# Minibinder design against a RidA family protein

The binder covered a patch of a RidA family protein from Parvibaculaceae, formed by a helix near the target's N-terminus, the loop leading into it and two loops from further along the chain.

Target sequence: MAREKDCRHFFGDTEKAIGFSQVVKAGNVLYVSGVLAVDENLQVVGEGDMTAQVAQVYANLGRILSANGASFQDVVKETVFATDLAALAGALAPRKAAFDADGAYVPASTMVQITGLFLPGAMIEVEMIAHLEG

Starting binder, 65 residues: SVKSILDFIGSGNYTPEELEKYIKMAKAEIKRLKANKDLSEEDRKELRTLKAALSFLKSILKWMQ

Predicted structure:
Amino acid sequence: MAREKDCRHFFGDTEKAIGFSQVVKAGNVLYVSGVLAVDENLQVVGEGDMTAQVAQVYANLGRILSANGASFQDVVKETVFATDLAALAGALAPRKAAFDADGAYVPASTMVQITGLFLPGAMIEVEMIAHLEG
Amino acid sequence: SVKSILDFIGSGNYTPEELEKYIKMAKAEIKRLKANKDLSEEDRKELRTLKAALSFLKSILKWMQ
Repeated sequence: MAREKDCRHFFGDTEKAIGFSQVVKAGNVLYVSGVLAVDENLQVVGEGDMTAQVAQVYANLGRILSANGASFQDVVKETVFATDLAALAGALAPRKAAFDADGAYVPASTMVQITGLFLPGAMIEVEMIAHLEG
Repeated sequence: SVKSILDFIGSGNYTPEELEKYIKMAKAEIKRLKANKDLSEEDRKELRTLKAALSFLKSILKWMQ
């Protein structure tokens, strides 16, 4: 099984040391690990501000997809984990903007509330599955 | 060193005492690199790695408290 790991944008050698891949490619499918609202130093941005965190997560996702030869057009499934769904419901404009910018139709989507995320202050995490054109 | 910090992270065996030790180490290395105004591309990559490692270590320590 050929696997490709892409740690380029935020976690690099630290991500490898923690023991997960940002992206795994299996055939023409990309499995994107959950992305948090962090900068390139793994520091949470936009704490207490769901709109800012949504914007940061989808910006991070866009960079990760692009680095792996994909765009939001290739995304078939997302799962959104949020600490506050009421806040999320009012903060989805940056998500729509991200898909619109790539001319992408919205994917299959799951949005659920959870009690907490790995990094303190993180309010949203999004994982994705993308299908590359052959 | 960056290597020793990454090896500790990869070990998965975290205690508050060891986390505090490696947090101090990461902070010292970051300070050393920032004091050098002629950072190479390797130094800038190392700086980014150290900042990410520091953020991870601090987060683990916070969860243990």

The target's helix contributed Asp13, Thr14, Ala17 and Ile18, preceded by Phe11 and Gly12. The other loops ran from Glu40 to Gln43 and from Leu117 to Pro120. All structures and binding effects described here were predicted, and none was measured. Each trial was compared with the working design, the best obtained up to that point.

## 1. Leu6→Glu, Ala53→Pro, Lys62→Glu

Together, Leu6→Glu in binder helix 1 and Ala53→Pro and Lys62→Glu in helix 3 were inferior by the score. Neither the starting binder nor this variant could be placed reliably on the target. Proline tends to disrupt helices, but its effect could not be separated from that of the glutamates.

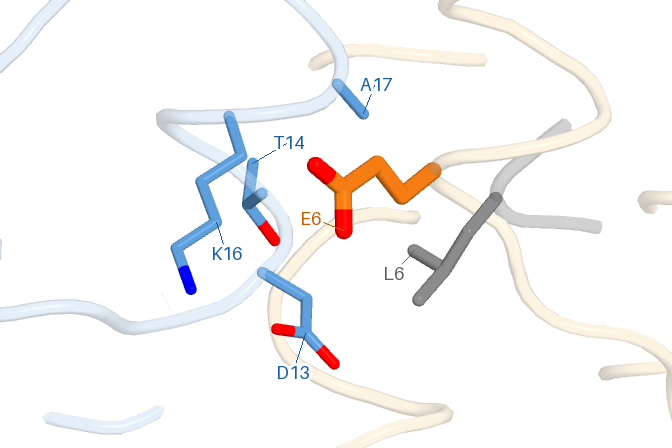
Leu6→Glu, with the old side chain in gray, the new one in orange, and target Asp13, Thr14, Lys16 and Ala17 in blue. Only one of the repeated predictions is pictured each time, with dashes for its possible hydrogen bonds; the description keeps to bonds found in a majority of the models.

## 2. Arg48→Lys

Arg48→Lys, in helix 3, left predicted binding essentially unchanged and was not kept. The positive charge was preserved, and the binder's placement stayed uncertain.

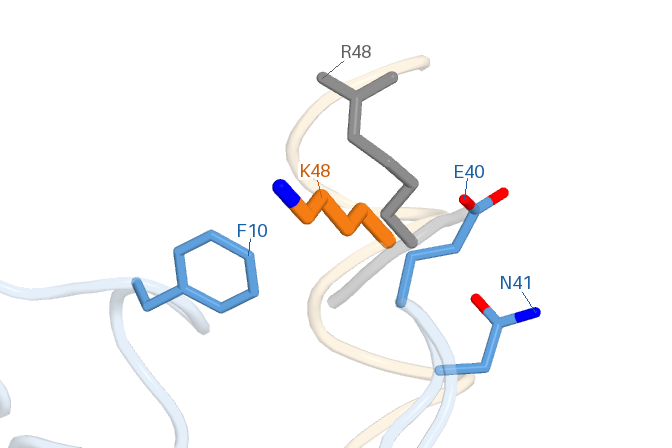
Arg48→Lys, with target Phe10, Glu40 and Asn41.

## 3. Ile60→Leu

The predicted effect of Ile60→Leu, in helix 3, was neutral. The leucine lay against target Phe118, whereas the starting binder had no dependable contacts to compare. That brought no advantage, and isoleucine stayed.

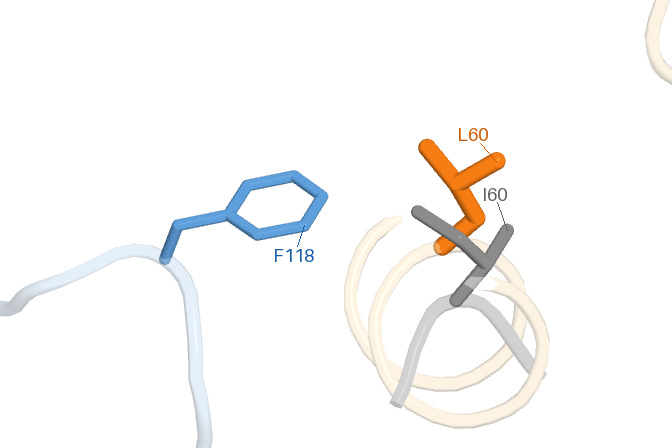
Ile60→Leu, with target Phe118.

## 4. Leu6→Ile, Ala52→Asp, Lys62→Leu

The modelled interaction got weaker with Leu6→Ile, Ala52→Asp and Lys62→Leu. Helix 3 gained an acid and lost a base, but without a credible bound arrangement no contact or single mutation could be blamed.

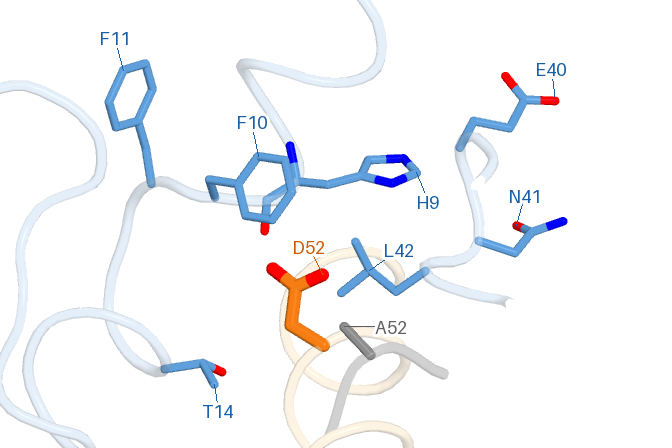
Ala52→Asp, with target residues including Phe11, Thr14, Glu40 and Leu42.

## 5. Ile9→Tyr

Ile9→Tyr was predicted to diminish binding. It put a larger, partly polar aromatic side chain on helix 1. The binder's position remained unresolved, leaving the cause unclear.

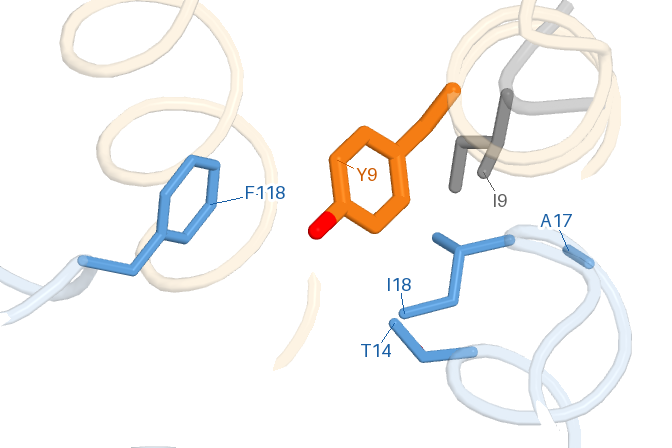
Ile9→Tyr, with target Thr14, Ala17, Ile18 and Phe118.

## 6. Gly10→Met

Gly10→Met, in helix 1, was level by the score and was set aside. Methionine generally suits a helix better than glycine, yet the binder still found no definite placement.

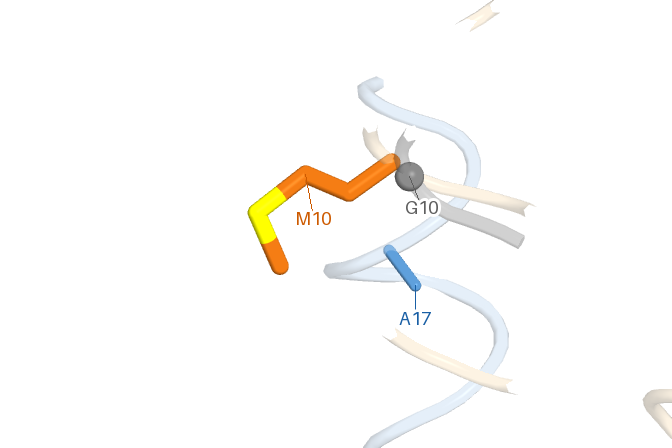
Gly10→Met, with target Ala17.

## 7. Leu6→Ala, Arg48→Lys, Phe56→Lys

Combining Leu6→Ala, Arg48→Lys and Phe56→Lys had a negative predicted effect. Since Arg48→Lys alone had been neutral, the loss of hydrophobic bulk at position 6, 56 or both was the likelier cause, though no trustworthy contacts were available to check this.

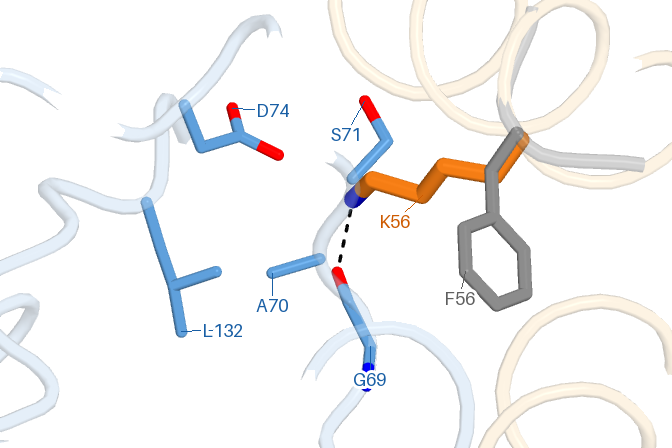
Phe56→Lys, with the old binder overlaid on the new pose and target Gly69, Ala70, Ser71, Asp74 and Leu132 drawn.

## 8. Ser55→Val

Ser55→Val, in helix 3, was superior by the score and became the working design. The binder now took a well-defined position, with Val55 against target Leu119. Replacing a small hydroxyl-bearing side chain with a branched hydrocarbon probably gave that leucine a more suitable partner.

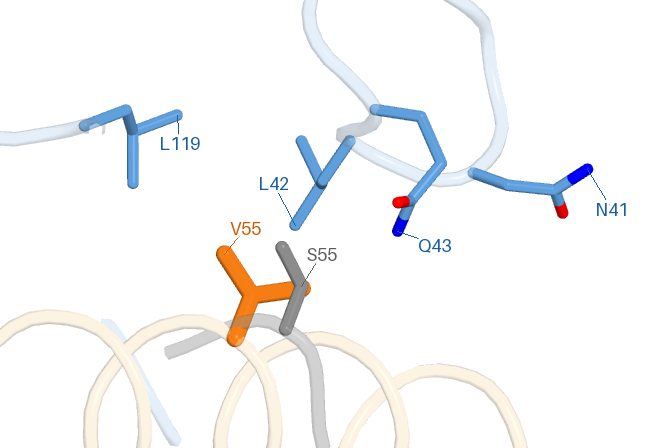
Ser55→Val, with target Asn41, Leu42, Gln43 and Leu119.

## 9. Leu6→Gly

With Leu6→Gly, the modelled interaction weakened. Binder Leu6 had rested on Asp13, Thr14 and Ala17 of the target helix, and without it the placement became uncertain again. Glycine removed the side chain and may also have loosened helix 1.

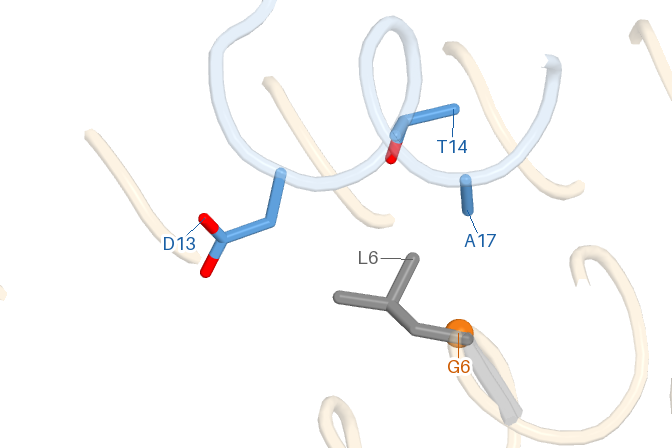
Leu6→Gly, with target Asp13, Thr14 and Ala17.

## 10. Leu6→Trp

Leu6→Trp was inferior by the score. Leucine's fit against the target helix again gave way to an ill-defined complex, perhaps because the indole was too bulky. Taken with glycine, this suggested a preference for a medium-sized side chain.

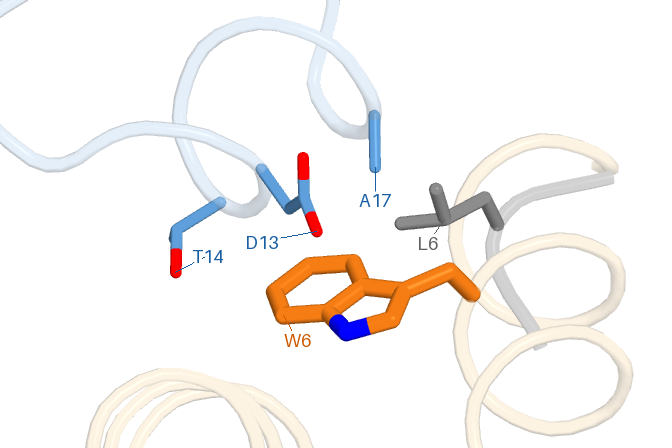
Leu6→Trp, with target Asp13, Thr14 and Ala17.

## 11. Thr49→Glu

Thr49→Glu, in helix 3, made no appreciable predicted difference, so threonine stayed. Both residues hydrogen-bonded to target Thr14 through their backbone. Glutamate added contact with target Gly12 and Asp13 and a hydrogen bond to the Asp13 backbone, while binder Ala52 reached target Phe11. Repulsion from the nearby Asp13 carboxylate may have offset these gains.

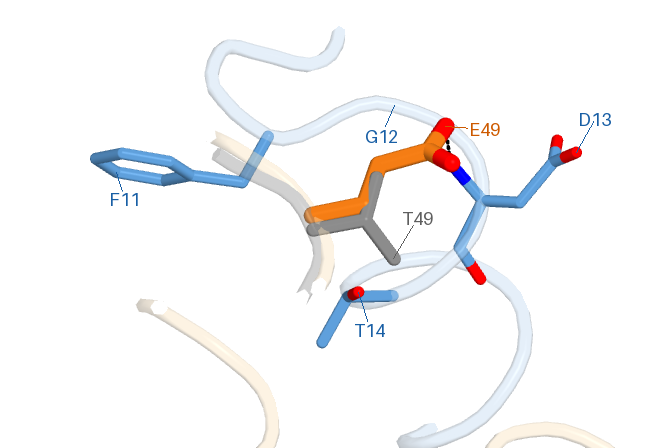
Thr49→Glu, with target Phe11, Gly12, Asp13 and Thr14.

## 12. Lys51→Tyr

Predicted binding held steady with Lys51→Tyr, in helix 3, and the mutation was not adopted. Lysine had only grazed target Asn41, while tyrosine lay against it. More contact with this polar loop residue apparently offered little.

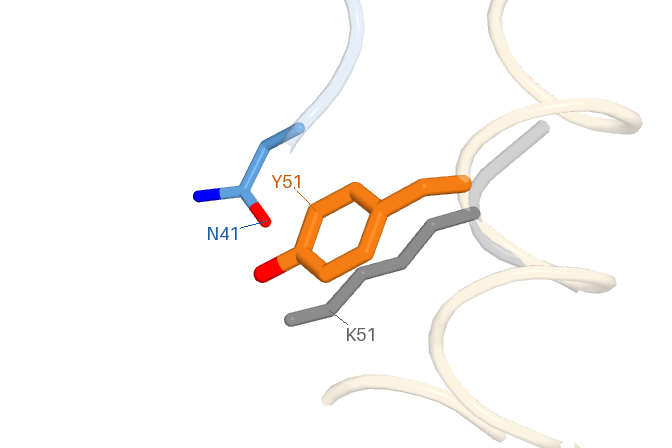
Lys51→Tyr, with target Asn41.

## 13. Phe56→Tyr

Phe56→Tyr, in helix 3, had a neutral predicted effect. Either ring contacted target Ile18 and Phe118, and the added hydroxyl found no hydrogen-bond partner on the target. The working design kept phenylalanine.

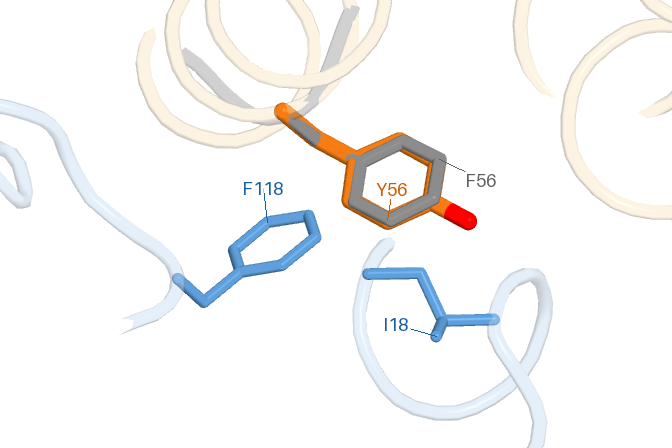
Phe56→Tyr, with target Ile18 and Phe118.

## 14. Ala52→Arg

Ala52→Arg was predicted to boost binding and was carried forward. Alanine had touched only target Thr14. Arginine kept that contact, extended to Phe11, Asn41 and Leu42, and hydrogen-bonded to the backbones of Phe11 and Glu40. Its length and its ability to donate to backbone carbonyls let it bridge two target loops, which probably explained the gain.

Elsewhere, binder Lys51 settled onto target Asn41 and binder Val55 onto Gln43, while binder Ser59 lost contact with Phe118.

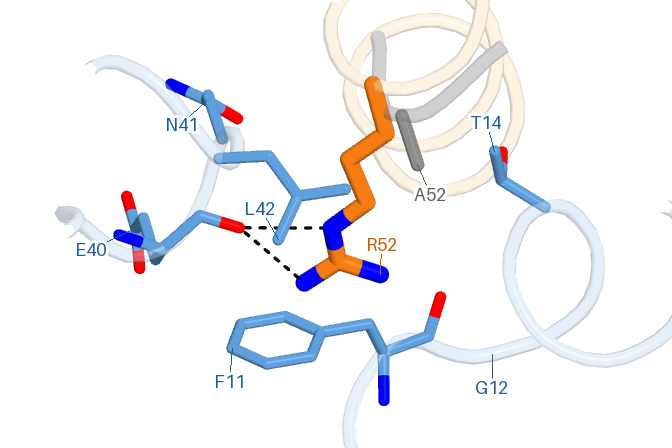
Ala52→Arg, with target Phe11, Gly12, Thr14, Glu40, Asn41 and Leu42.

## 15. Lys62→Tyr

The modelled interaction got stronger with Lys62→Tyr, which joined the working design. Both side chains met target Pro120 from the end of helix 3, but aromatic rings often stack well on proline. That may have outweighed the loss of contact between binder Trp63 and target Phe118.

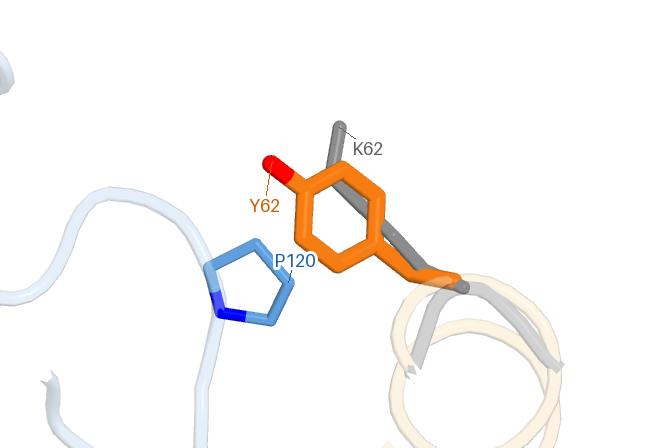
Lys62→Tyr, with target Pro120.

## 16. Arg48→Leu

For Arg48→Leu, the predicted effect was negative. Arginine had merely brushed target Asn41, whereas leucine sat against the acidic Glu40. A positive charge may be useful near that loop, consistent with lysine's neutral result in the starting binder, although no salt bridge was seen.

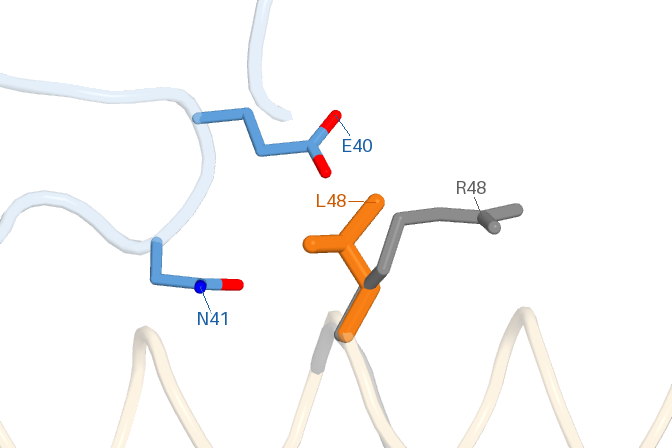
Arg48→Leu, with target Glu40 and Asn41.

## 17. Ser59→Met

Ser59→Met, in helix 3, was predicted to diminish binding. Serine was by now back in contact with target Phe118, and methionine reached Leu119 as well. However, binder Val55 came away from Leu119, and binder Phe56 and Ile60 from Phe118. The long side chain seemed to crowd out its neighbours.

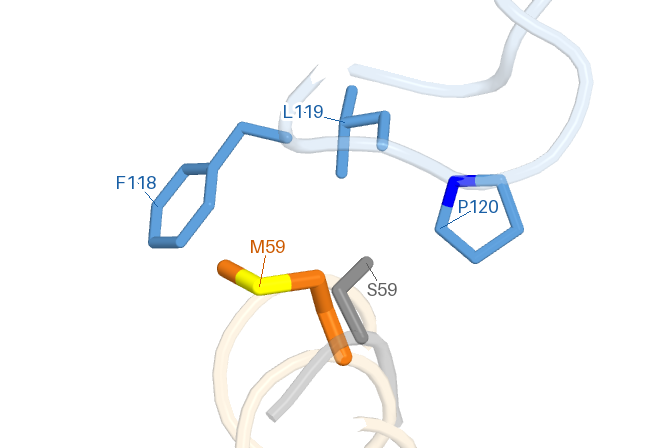
Ser59→Met, with target Phe118, Leu119 and Pro120.

## 18. Gly10→Ala, Phe56→Val, Ser59→Ala

The combination of Gly10→Ala, Phe56→Val and Ser59→Ala was superior by the score, and all three were kept. Binder Ala10 made fuller contact with target Ala17 than glycine had. Val56 held on to target Ile18 but gave up Phe118, which Ala59 contacted as serine had. Binder Thr49 lost its backbone hydrogen bond to target Thr14. Compact nonpolar side chains may have fitted more closely, and alanine favors helices, but no mutation could be credited individually.

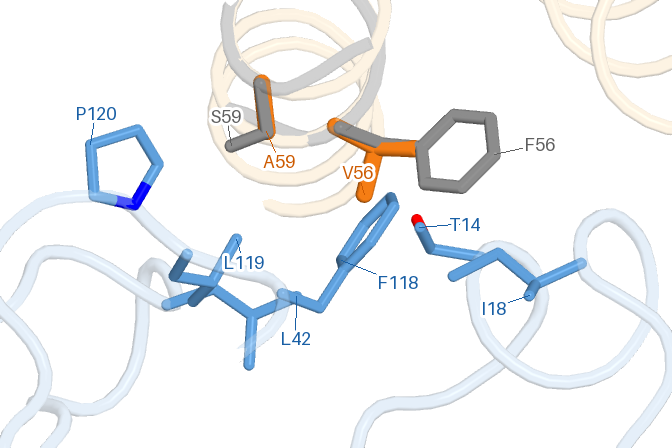
Phe56→Val and Ser59→Ala, with target Thr14, Ile18, Leu42, Phe118, Leu119 and Pro120.

## 19. Thr49→Glu

On this working design, Thr49→Glu strengthened the modelled interaction and was retained. Threonine had been only in marginal contact with target Asp13 and Thr14. Glutamate lay against Gly12 and Asp13, hydrogen-bonded to the backbones of Asp13 and Thr14 and to the Thr14 side chain, and restored the bond from its own backbone to Thr14. Binder Leu6 also regained contact with Thr14.

The like charge of Asp13 was still close. Compared with trial 11, however, glutamate engaged Thr14 more fully and replaced a less involved threonine, which may explain the different outcome.

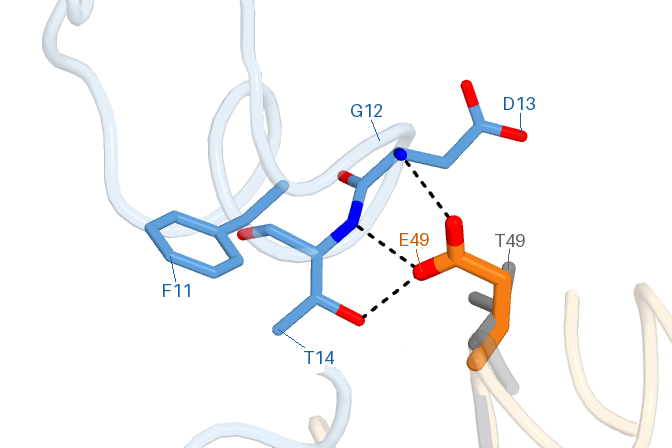
Thr49→Glu, with target Phe11, Gly12, Asp13 and Thr14.

## The final design and the target's preferences

The best design came from trial 19 and was far superior to the start by the score, with a confidently predicted interface. It carried Gly10→Ala, Thr49→Glu, Ala52→Arg, Ser55→Val, Phe56→Val, Ser59→Ala and Lys62→Tyr.

Final sequence: SVKSILDFIASGNYTPEELEKYIKMAKAEIKRLKANKDLSEEDRKELRELKRALVVLKAILYWMQ

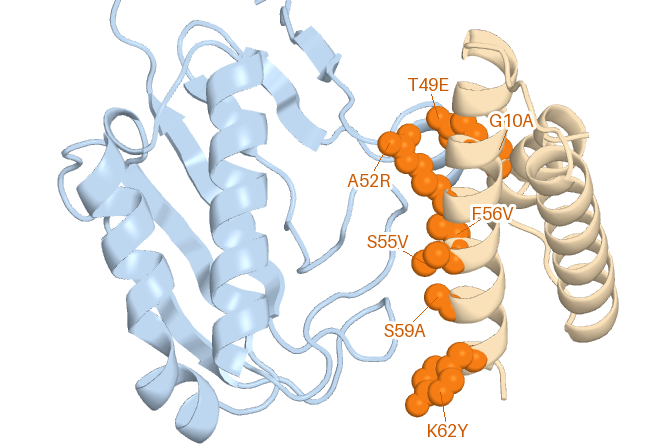
The final complex, with the target in pale blue, the binder in pale orange and side chains that differ from the start as orange spheres.

The predictions favored a binder whose helix 3 carried most of the interface. One part needed long polar side chains able to reach the target's backbone: Glu49 at the start of the target helix, and Arg52 between Phe11 and Glu40. Glutamate helped only after other positions had changed, so a neutral mutation could be worth revisiting.

Further along, the predictions favored a largely nonpolar face, with binder Val55 against target Leu42, Gln43 and Leu119, and an aromatic Tyr62 on Pro120. Compact Val56 on target Ile18 and small Ala59 on Phe118 and Leu119 were supported only as a group with Ala10. Binder Ile60 and the untested Trp63 also covered Phe118, with Trp63 hydrogen-bonding to its backbone. From helix 1, the aliphatic Leu6, Ile9 and Ala10 covered the target helix around Ala17.

The predictions argued against glycine or tryptophan at binder position 6, tyrosine at 9 (tried only in the starting binder), leucine in place of the positive charge at 48, and the bulk of methionine at 59.